User: How does this antibody Fv sit on its target, an Lrp/AsnC family transcriptional regulator from Candidatus Bathyarchaeota?

Target: MPIAFVLINAEIGSEGEVLQALRDIEGIEEAYSVYGVYDIVAKVKAESMDKLKDIVTWRIRRLNKVRSTLTMIVIEEMQR

Starting design: VH: EVQLQQSGTVLARPGASVKMSCKASGYEFTEELNHWVKQRPGQGLEWIGTILLQEGFPSYNQKFKGKAKLTAVTSASTAYMEVSSLTNEDSAVYYCTRDEWTGGEYRDYWGQGTSVTVSS VL: DVLMTQTPLSLPVSLGDQASISCRSSQSLRGSLGVNLLEWYLQKPGQSPKLLIYKASQRASGVPDRFSGSGSGTDFTLKISRVEAEDLGVYYCFQDFEKATFGGGTKLEIK

Here is the predicted structure of the unmutated complex.
């Protein structure tokens, strides 16, 4: 299944609100507030690449108080 | 002043393709959604698809999947739409539109439209 | 797919009348932050559409306060308290919660 990491910037003071809203989005497996240039990192997993892109576009980027996203598509996972 | 500048009028033959452009001027929008909208003469607005400019991720109205292809050059704040296998039903004005949230205000931007005429 | 049903298709008015336009979606447009992702546009003859209302009820910059939007979930209304000549044209509702969809349009015209 396709996986991406999405870096998210929120409106000032809305970072916690955005983080909590991500919990209700199907396909988001994990999300974290982070310290740095971006406010939040979310791990997204979907049944197809098209669905993955739609989650980023319509569920994350259009989420109220989200100002920008940067998406990194996973090519390969580490083997344990 | 921010404007969306669309490419010029197209006269095309049936079966051809047309590629049109939508470029922001006055300020670069690299992290926005760019919607493409069709309007046939005397008819309403129809959403074709959307491209997320930063990632280049397209989403399509199912009706236009395979008919329209959306791409972008993010560094130039330019979105492109290619419409293939043209028929008379593709004769329309095609708009691009983007929105932005700046300073607590929400603003929309619309291009002037690209007129496409498919003559048999 | 989200269907947007707009009524009436044509709304003849006299100048100074109140006008009311309805938009119904096939599914809730209420996002996870409680915001309704519903917009209203006006397209005047020969022009590109122009945003009037966003988030169901918020007026865009420069839009007169005689325009108001209301509703939530699946039922939305645009009202014009006193129609002026510059208000004539075609009104569209638009959702971009689940991909995007325009309503069919309502032509506001002089009777």
């Amino acid at each position: 299944m396709p996986i991406a990491f999405v870096l998210i910037n929120a409106e000032i003071g809305s970072e916690g609100e955005v983080l909590q809203a991500l919990r209700d989005i199907e396909g988001i497996e994990e999300a974290y507030s982070v310290y740095g240039v971006y406010d939040i990192v979310a791990k997204v997993k979907a049944e197809s690449m098209d669905k993955l892109k739609d989650i980023v576009t319509w569920r994350i980027r259009r989420l109220n108080k989200v100002r920008s996203t940067l998406t990194m598509i996973v090519i390969e996972e580490m083997q344990r | 002043e921010v404007q969306l500048q669309q490419s010029g009028t197209v006269l095309a033959r049936p079966g051809a393709s047309v590629k049109m452009s939508c470029k922001a001027s006055g300020y670069e929008f690299t992290e926005e959604l760019n919607h493409w909208v069709k309007q046939r003469p005397g008819q309403g607005l129809e959403w074709i698809g959307t491209i997320l400019l930063q990632e280049g991720f397209p989403s399509y109205n199912q009706k236009f999947k395979g008919k329209a292809k959306l791409t972008a050059v993010t560094s130039a704040s330019t979105a492109y739409m290619e419409v293939s296998s043209l028929t008379n039903e593709d004769s329309a004005v095609y708009y691009c539109t983007r929105d932005e949230w700046t300073g607590g205000e929400y603003r929309d931007y619309w291009g002037q439209g690209t007129s496409v005429t498919v003559s048999s | 797919d989200v269907l947007m049903t707009q009524t009436p298709l044509s709304l003849p008015v006299s100048l100074g009348d109140q006008a009311s336009i309805s938009c119904r979606s096939s599914q809730s447009l209420r996002g996870s932050l409680g915001v309704n992702l519903l917009e209203w546009y006006l397209q005047k003859p020969g022009q590109s559409p122009k945003l009037l209302i966003y988030k169901a009820s918020q007026r865009a910059s420069g839009v007169p306060d005689r325009f108001s939007g209301s509703g939530s979930g699946t039922d939305f209304t645009l009202k014009i308290s006193r129609v002026e000549a510059e208000d004539l044209g075609v009104y569209y509702c638009f959702q971009d919660f689940e991909k995007a969809t325009f309503g069919g349009g309502t032509k506001l015209e002089i009777k």

Advisor: All structures and binding changes here are computed, not measured. Numbering is sequential along each chain; binder residues are labelled heavy or light, and the rest are the target's.

Heavy His35, heavy Trp47, heavy Thr50, heavy Ser59 and light Lys99 gather around the target's helical Trp58. Nearby, Arg62 forms salt bridges with heavy Asp99 and light Asp96. Heavy CDR2 reaches the strand carrying Thr71, while light CDR1 lies against Asn64.

User: Light Asp96, that partner of Arg62, sits in CDR3. What happens to binding with tryptophan in its place?

Advisor: Predicted binding weakens. The ring rests against Trp58 and Arg62, but the salt bridge disappears and heavy His35 leaves Trp58. Arg62 probably prefers a polar partner here.

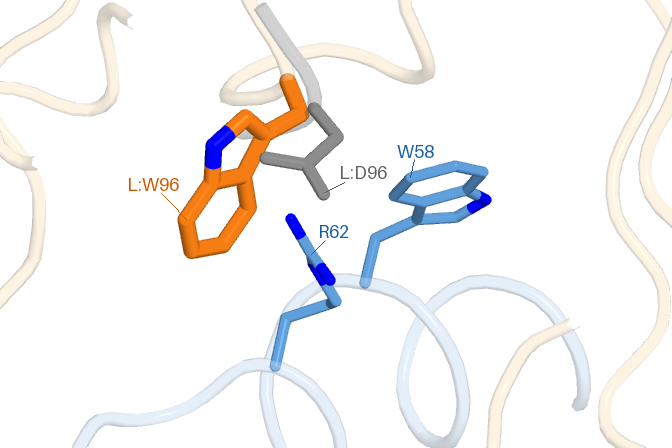
Tryptophan in place of light Asp96, with the old side chain gray, the new one orange, and target Trp58 and Arg62 blue. Throughout, dashed lines are the polar contacts of just the one model drawn; some don't hold up in repeat predictions, and the text doesn't count them.

User: Heavy Thr50 in CDR2 touches Trp58. Where does a variant with valine in its place land relative to the parent sequence?

Advisor: Far below it in the predictions. Valine still touches Trp58, but contacts elsewhere with Trp58, Arg62 and Glu17 drop away. Why so small a mutation costs so much is unclear.

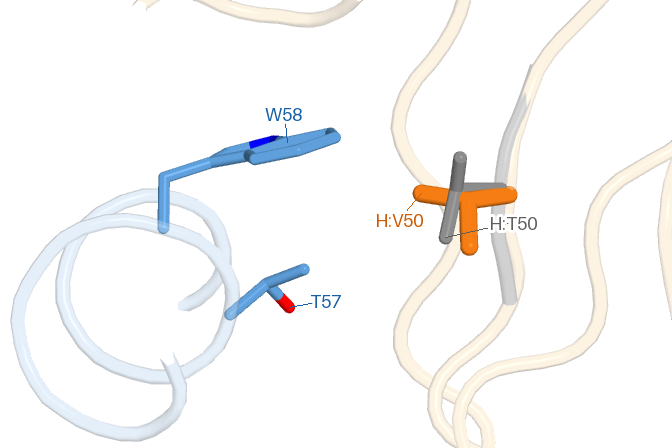
Valine in place of heavy Thr50, near target Thr57 and Trp58.

User: In CDR1, heavy Glu31 contacts Arg61 and Ser68, and heavy Leu33 touches Arg62. Light Lys99 pairs with Asp54. Would binding be better or worse with glycine, phenylalanine and glutamate in their respective places?

Advisor: Much worse, as modelled, with no reliable placement of the binder. Glutamate might repel Asp54, but the mutations cannot be separated.

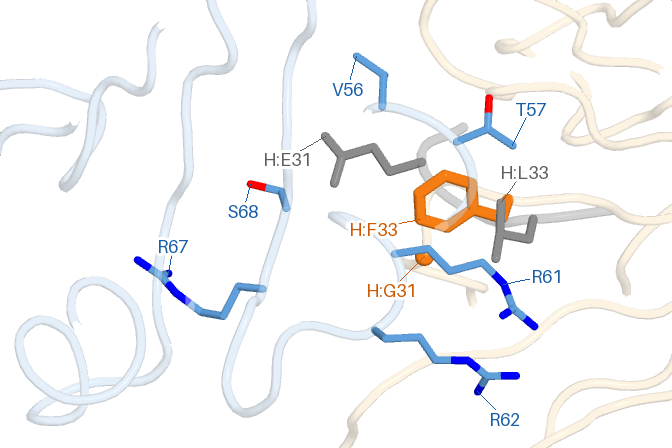
Glycine in place of heavy Glu31 and phenylalanine in place of heavy Leu33, with target Arg61, Arg62 and Ser68.

User: Heavy Pro58 grazes Asp54, and heavy Trp101 grazes Glu11. Is binding lost with threonine and leucine in their respective places, plus proline in place of light Lys99?

Advisor: Yes, predicted binding falls steeply, and the pose is again uncertain. Both unsettled variants remove light Lys99, so its hold on Asp54 and Trp58 may matter.

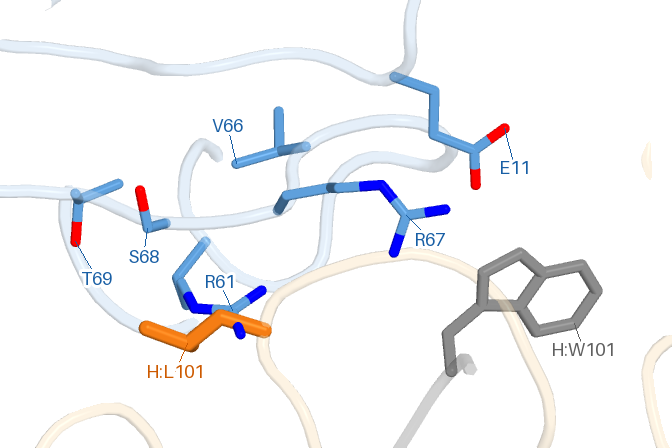
Leucine in place of heavy Trp101, overlaid on the parent's pose near target Glu11 and Arg67.

User: Light Leu33 in CDR1 touches Glu17, Ala21, Leu63 and Asn64. What happens with proline in its place, and valine in place of heavy Leu33 beside Arg62?

Advisor: Binding is expected to weaken. Proline makes no lasting contact, valine only brushes Arg61, and light Lys99 loses its salt bridge. Both replacements may lack reach.

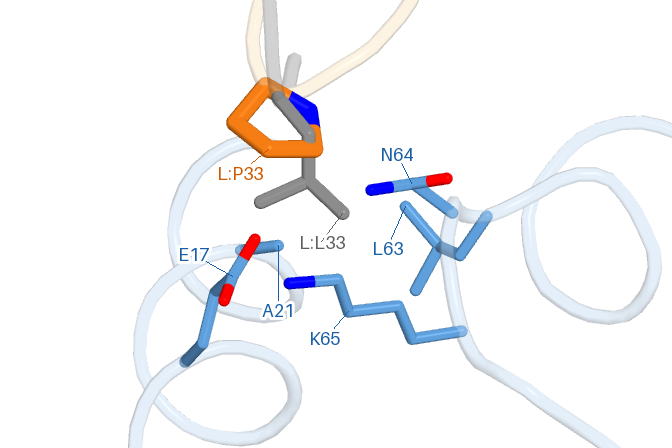
Proline in place of light Leu33, with target Glu17, Ala21, Leu63 and Asn64.

User: Heavy Leu52 touches Arg61, heavy Gln54 skims Thr69 and Leu70, and light Phe97 makes a backbone hydrogen bond to Arg59. Where does a variant with isoleucine, leucine and valine in their respective places land?

Advisor: Far below the parent sequence, by prediction. Isoleucine meets Thr57 and Arg61, and leucine meets Leu70, but the bond to Arg59 goes, as does heavy Glu55's to Thr69. The added packing apparently cannot compensate.

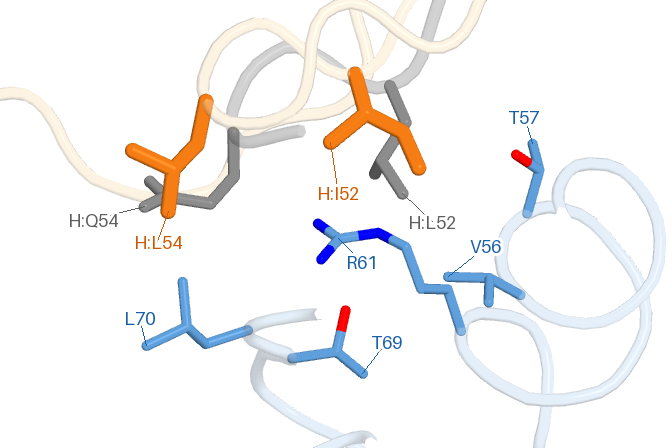
Isoleucine in place of heavy Leu52 and leucine in place of heavy Gln54, with target Thr57, Arg61 and Leu70.

User: Would binding be better or worse with glutamate in place of heavy Leu33, which leans on Arg62?

Advisor: Better, as computed, and this becomes the parent sequence. Glutamate forms salt bridges with Arg61 and Arg62, while heavy Glu31 gains hydrogen bonds to Tyr38 and Ser68. A negative charge likely suits the adjacent arginines better than a hydrocarbon does.

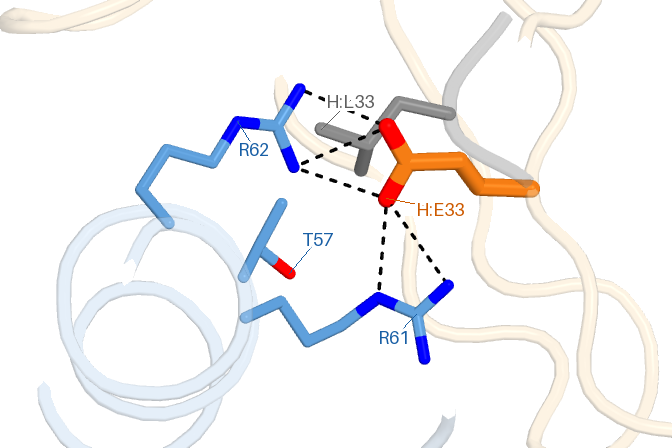
Glutamate in place of heavy Leu33, with target Arg61 and Arg62.

User: Light Lys99 now touches just Trp58. Is binding lost with arginine in its place?

Advisor: No, it is predicted to hold about level. Arginine keeps that contact and pairs with Asp54, but the bridge seems to add little. Lysine stays.

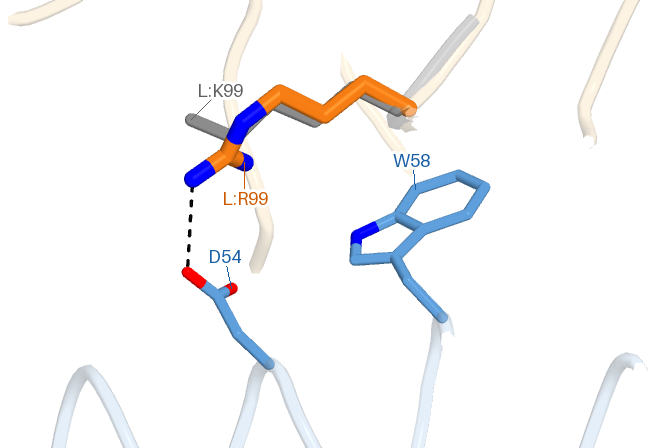
Arginine in place of light Lys99, with target Asp54 and Trp58.

User: Light Asp96 holds Arg62 through a salt bridge and a backbone hydrogen bond. What happens with glutamine in its place?

Advisor: Predicted binding is roughly unchanged, so the parent sequence stands. Glutamine hydrogen-bonds to Arg62, suggesting that a neutral polar partner suffices.

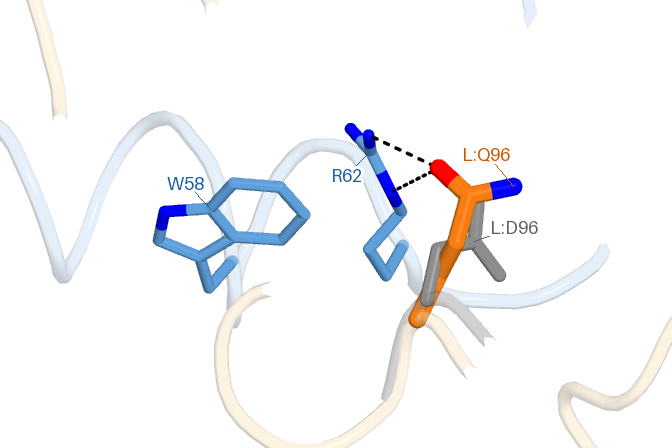
Glutamine in place of light Asp96, with target Trp58 and Arg62.

User: Light Leu33 now touches only Glu17, and light Phe97 grazes Trp58 and Arg59. Where does a variant with glutamine and tyrosine in their respective places land?

Advisor: Above the parent sequence in predicted binding, and both mutations carry forward. Glutamine lies against Ala21, Leu63 and Asn64 and hydrogen-bonds to Asn64's backbone, while tyrosine restores the backbone bond to Arg59. Either or both could account for the gain.

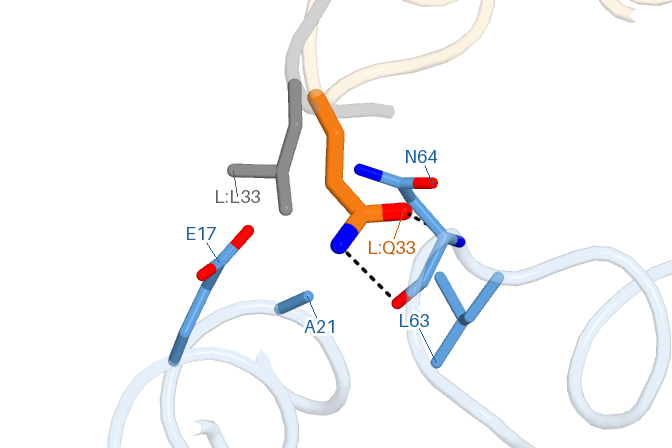
Glutamine in place of light Leu33, with target Ala21, Leu63 and Asn64.

User: Heavy Glu55 hydrogen-bonds to Thr71, and heavy Phe57 covers Lys53, Thr71 and Ile73. Would binding be better or worse with tryptophan and methionine in their respective places?

Advisor: Far worse, the prediction says. Tryptophan spreads across that patch without the hydrogen bonds, methionine meets Met49 and Lys53, and heavy Glu31 shifts from Tyr38 and Arg61 toward Thr69. The bulky ring may displace the heavy chain.

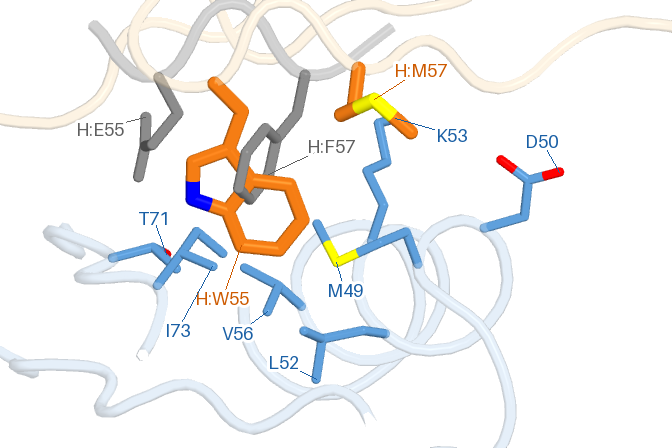
Tryptophan in place of heavy Glu55 and methionine in place of heavy Phe57, with target Met49, Lys53 and Thr71.

User: Heavy Leu52 touches Thr57 and Arg61. Is binding lost with aspartate in its place, isoleucine in place of heavy Phe57 on the Ile73 patch, and serine in place of Arg62's partner, light Asp96?

Advisor: Yes, modelled binding declines sharply. Aspartate pairs with Arg61, isoleucine meets Met49, Lys53 and Ile73, and serine touches Trp58. However, Arg62 loses its bridges to both light Asp96 and heavy Glu33, a plausible cost.

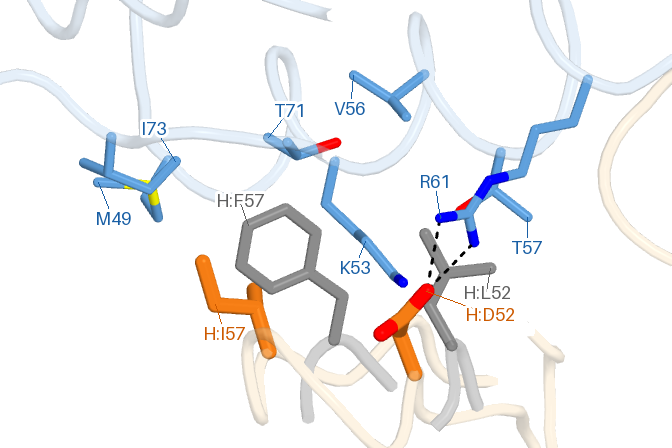
Aspartate in place of heavy Leu52 and isoleucine in place of heavy Phe57, with target Lys53, Arg61 and Ile73.

User: Heavy Ser59 hydrogen-bonds to Asp54 and Trp58, light Tyr97 bonds to Arg59, and heavy Leu52 rests on Thr57 and Arg61. What happens with threonine, isoleucine and valine in their respective places?

Advisor: Predicted binding gets much weaker. Valine keeps leucine's partners and threonine still holds Trp58, but the hydrogen bonds to Asp54 and Arg59 vanish, which may explain the drop.

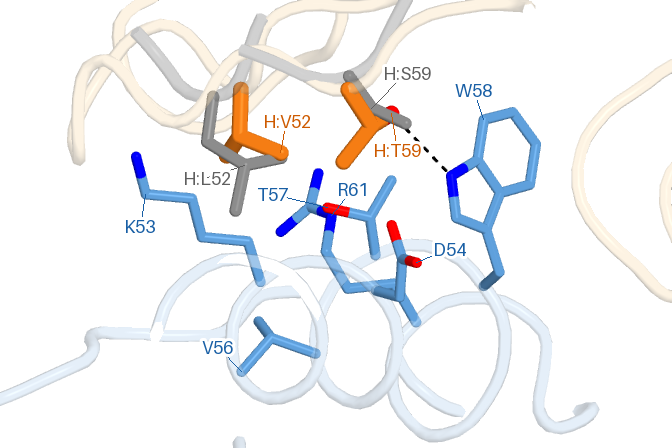
Threonine in place of heavy Ser59 and valine in place of heavy Leu52, with target Asp54, Trp58 and Arg61.

User: Heavy Trp101 in CDR3 now rests on Arg67. Where does a variant with just leucine in its place land?

Advisor: On par, as computed. Leucine merely brushes Glu11, so the Arg67 contact looks dispensable. The parent sequence keeps tryptophan.

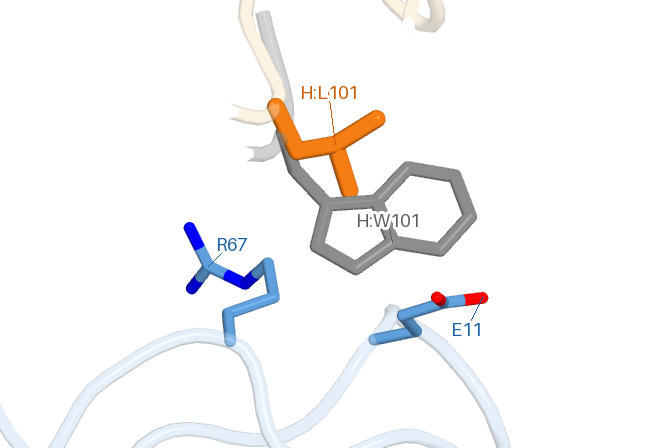
Leucine in place of heavy Trp101, with target Glu11 and Arg67.

User: Would binding be better or worse with valine in place of heavy Thr50 beside Trp58, isoleucine in place of heavy Phe57 on the Ile73 patch, and glutamine in place of light Asp96, which pairs with Arg62?

Advisor: Better, by prediction, and all three carry forward. Valine and isoleucine keep their predecessors' partners, while glutamine hydrogen-bonds to Arg62 and touches Trp58. Packing may be snugger, though no single mutation can be credited. Valine alone is strongly disfavored in the starting design, so its effect appears to depend on its surroundings.

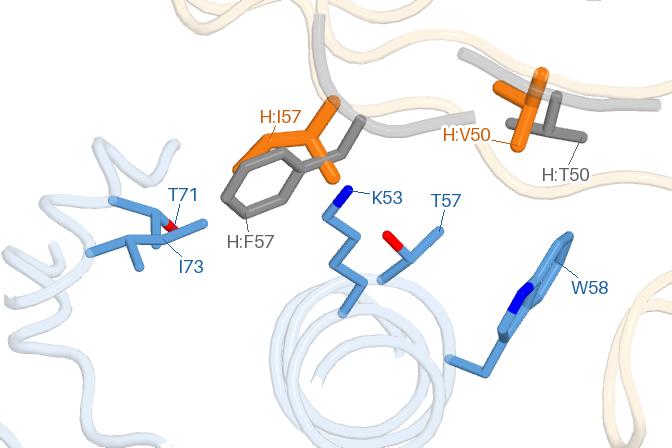
Valine in place of heavy Thr50 and isoleucine in place of heavy Phe57, with target Lys53, Trp58 and Ile73.

User: Heavy Glu33 bridges Arg61 and Arg62, and heavy Ile57 covers Lys53, Thr71 and Ile73. Is binding lost with tyrosine and glutamate in their respective places?

Advisor: Yes, a large decline is predicted. Tyrosine touches Thr57 and Arg61 without the salt bridges, and glutamate pairs with Lys53 but leaves the strand. Heavy Glu31 also releases Tyr38 and Arg61. The new pairing probably cannot repay these losses.

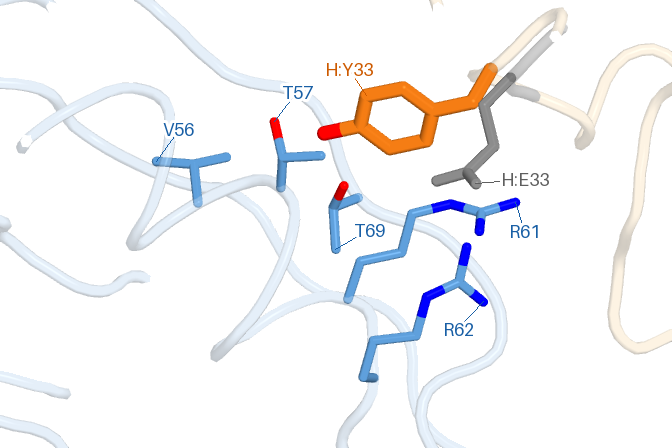
Tyrosine in place of heavy Glu33, with target Thr57, Arg61 and Arg62.

User: Which design comes out best, and what does this target want?

Advisor: The design with heavy Glu33, Val50 and Ile57 and light Gln33, Gln96 and Tyr97 is predicted to bind far better than the start, with a confidently modelled interface.

Final design: VH: EVQLQQSGTVLARPGASVKMSCKASGYEFTEEENHWVKQRPGQGLEWIGVILLQEGIPSYNQKFKGKAKLTAVTSASTAYMEVSSLTNEDSAVYYCTRDEWTGGEYRDYWGQGTSVTVSS VL: DVLMTQTPLSLPVSLGDQASISCRSSQSLRGSQGVNLLEWYLQKPGQSPKLLIYKASQRASGVPDRFSGSGSGTDFTLKISRVEAEDLGVYYCFQQYEKATFGGGTKLEIK

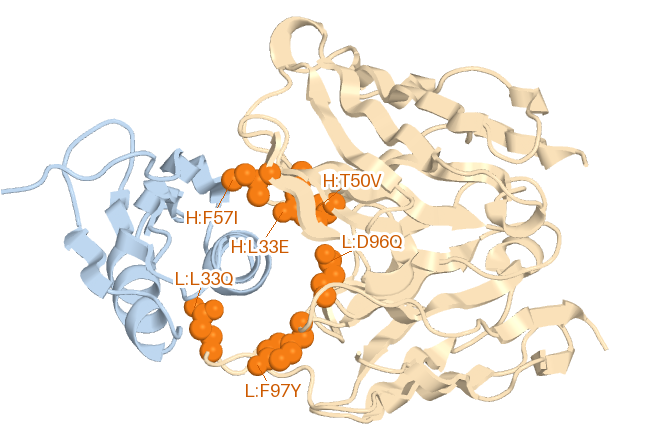
The final complex, with the target pale blue, the binder pale orange and the mutated side chains as orange spheres.

The predictions favor an acid at heavy position 33 facing Arg61 and Arg62, the only gain traced to a single mutation. They also favor a polar partner for Arg62 at light 96, and Trp58 enclosed by heavy Trp47, Val50 and Ser59 together with lysine or arginine at light 99. Combined mutations support glutamine at light 33 beside Asn64, an aromatic at light 97 beside Arg59, glutamate at heavy 55 bonding to Thr71, and a hydrophobic side chain at heavy 57 over Ile73.

They disfavor tryptophan at light 96 and, less certainly because the mutations come in groups, bulk at heavy 55, replacing heavy Leu52, and glutamate or proline at light 99. Extra packing seems a poor trade when it costs the polar contacts with the target's arginines or strand.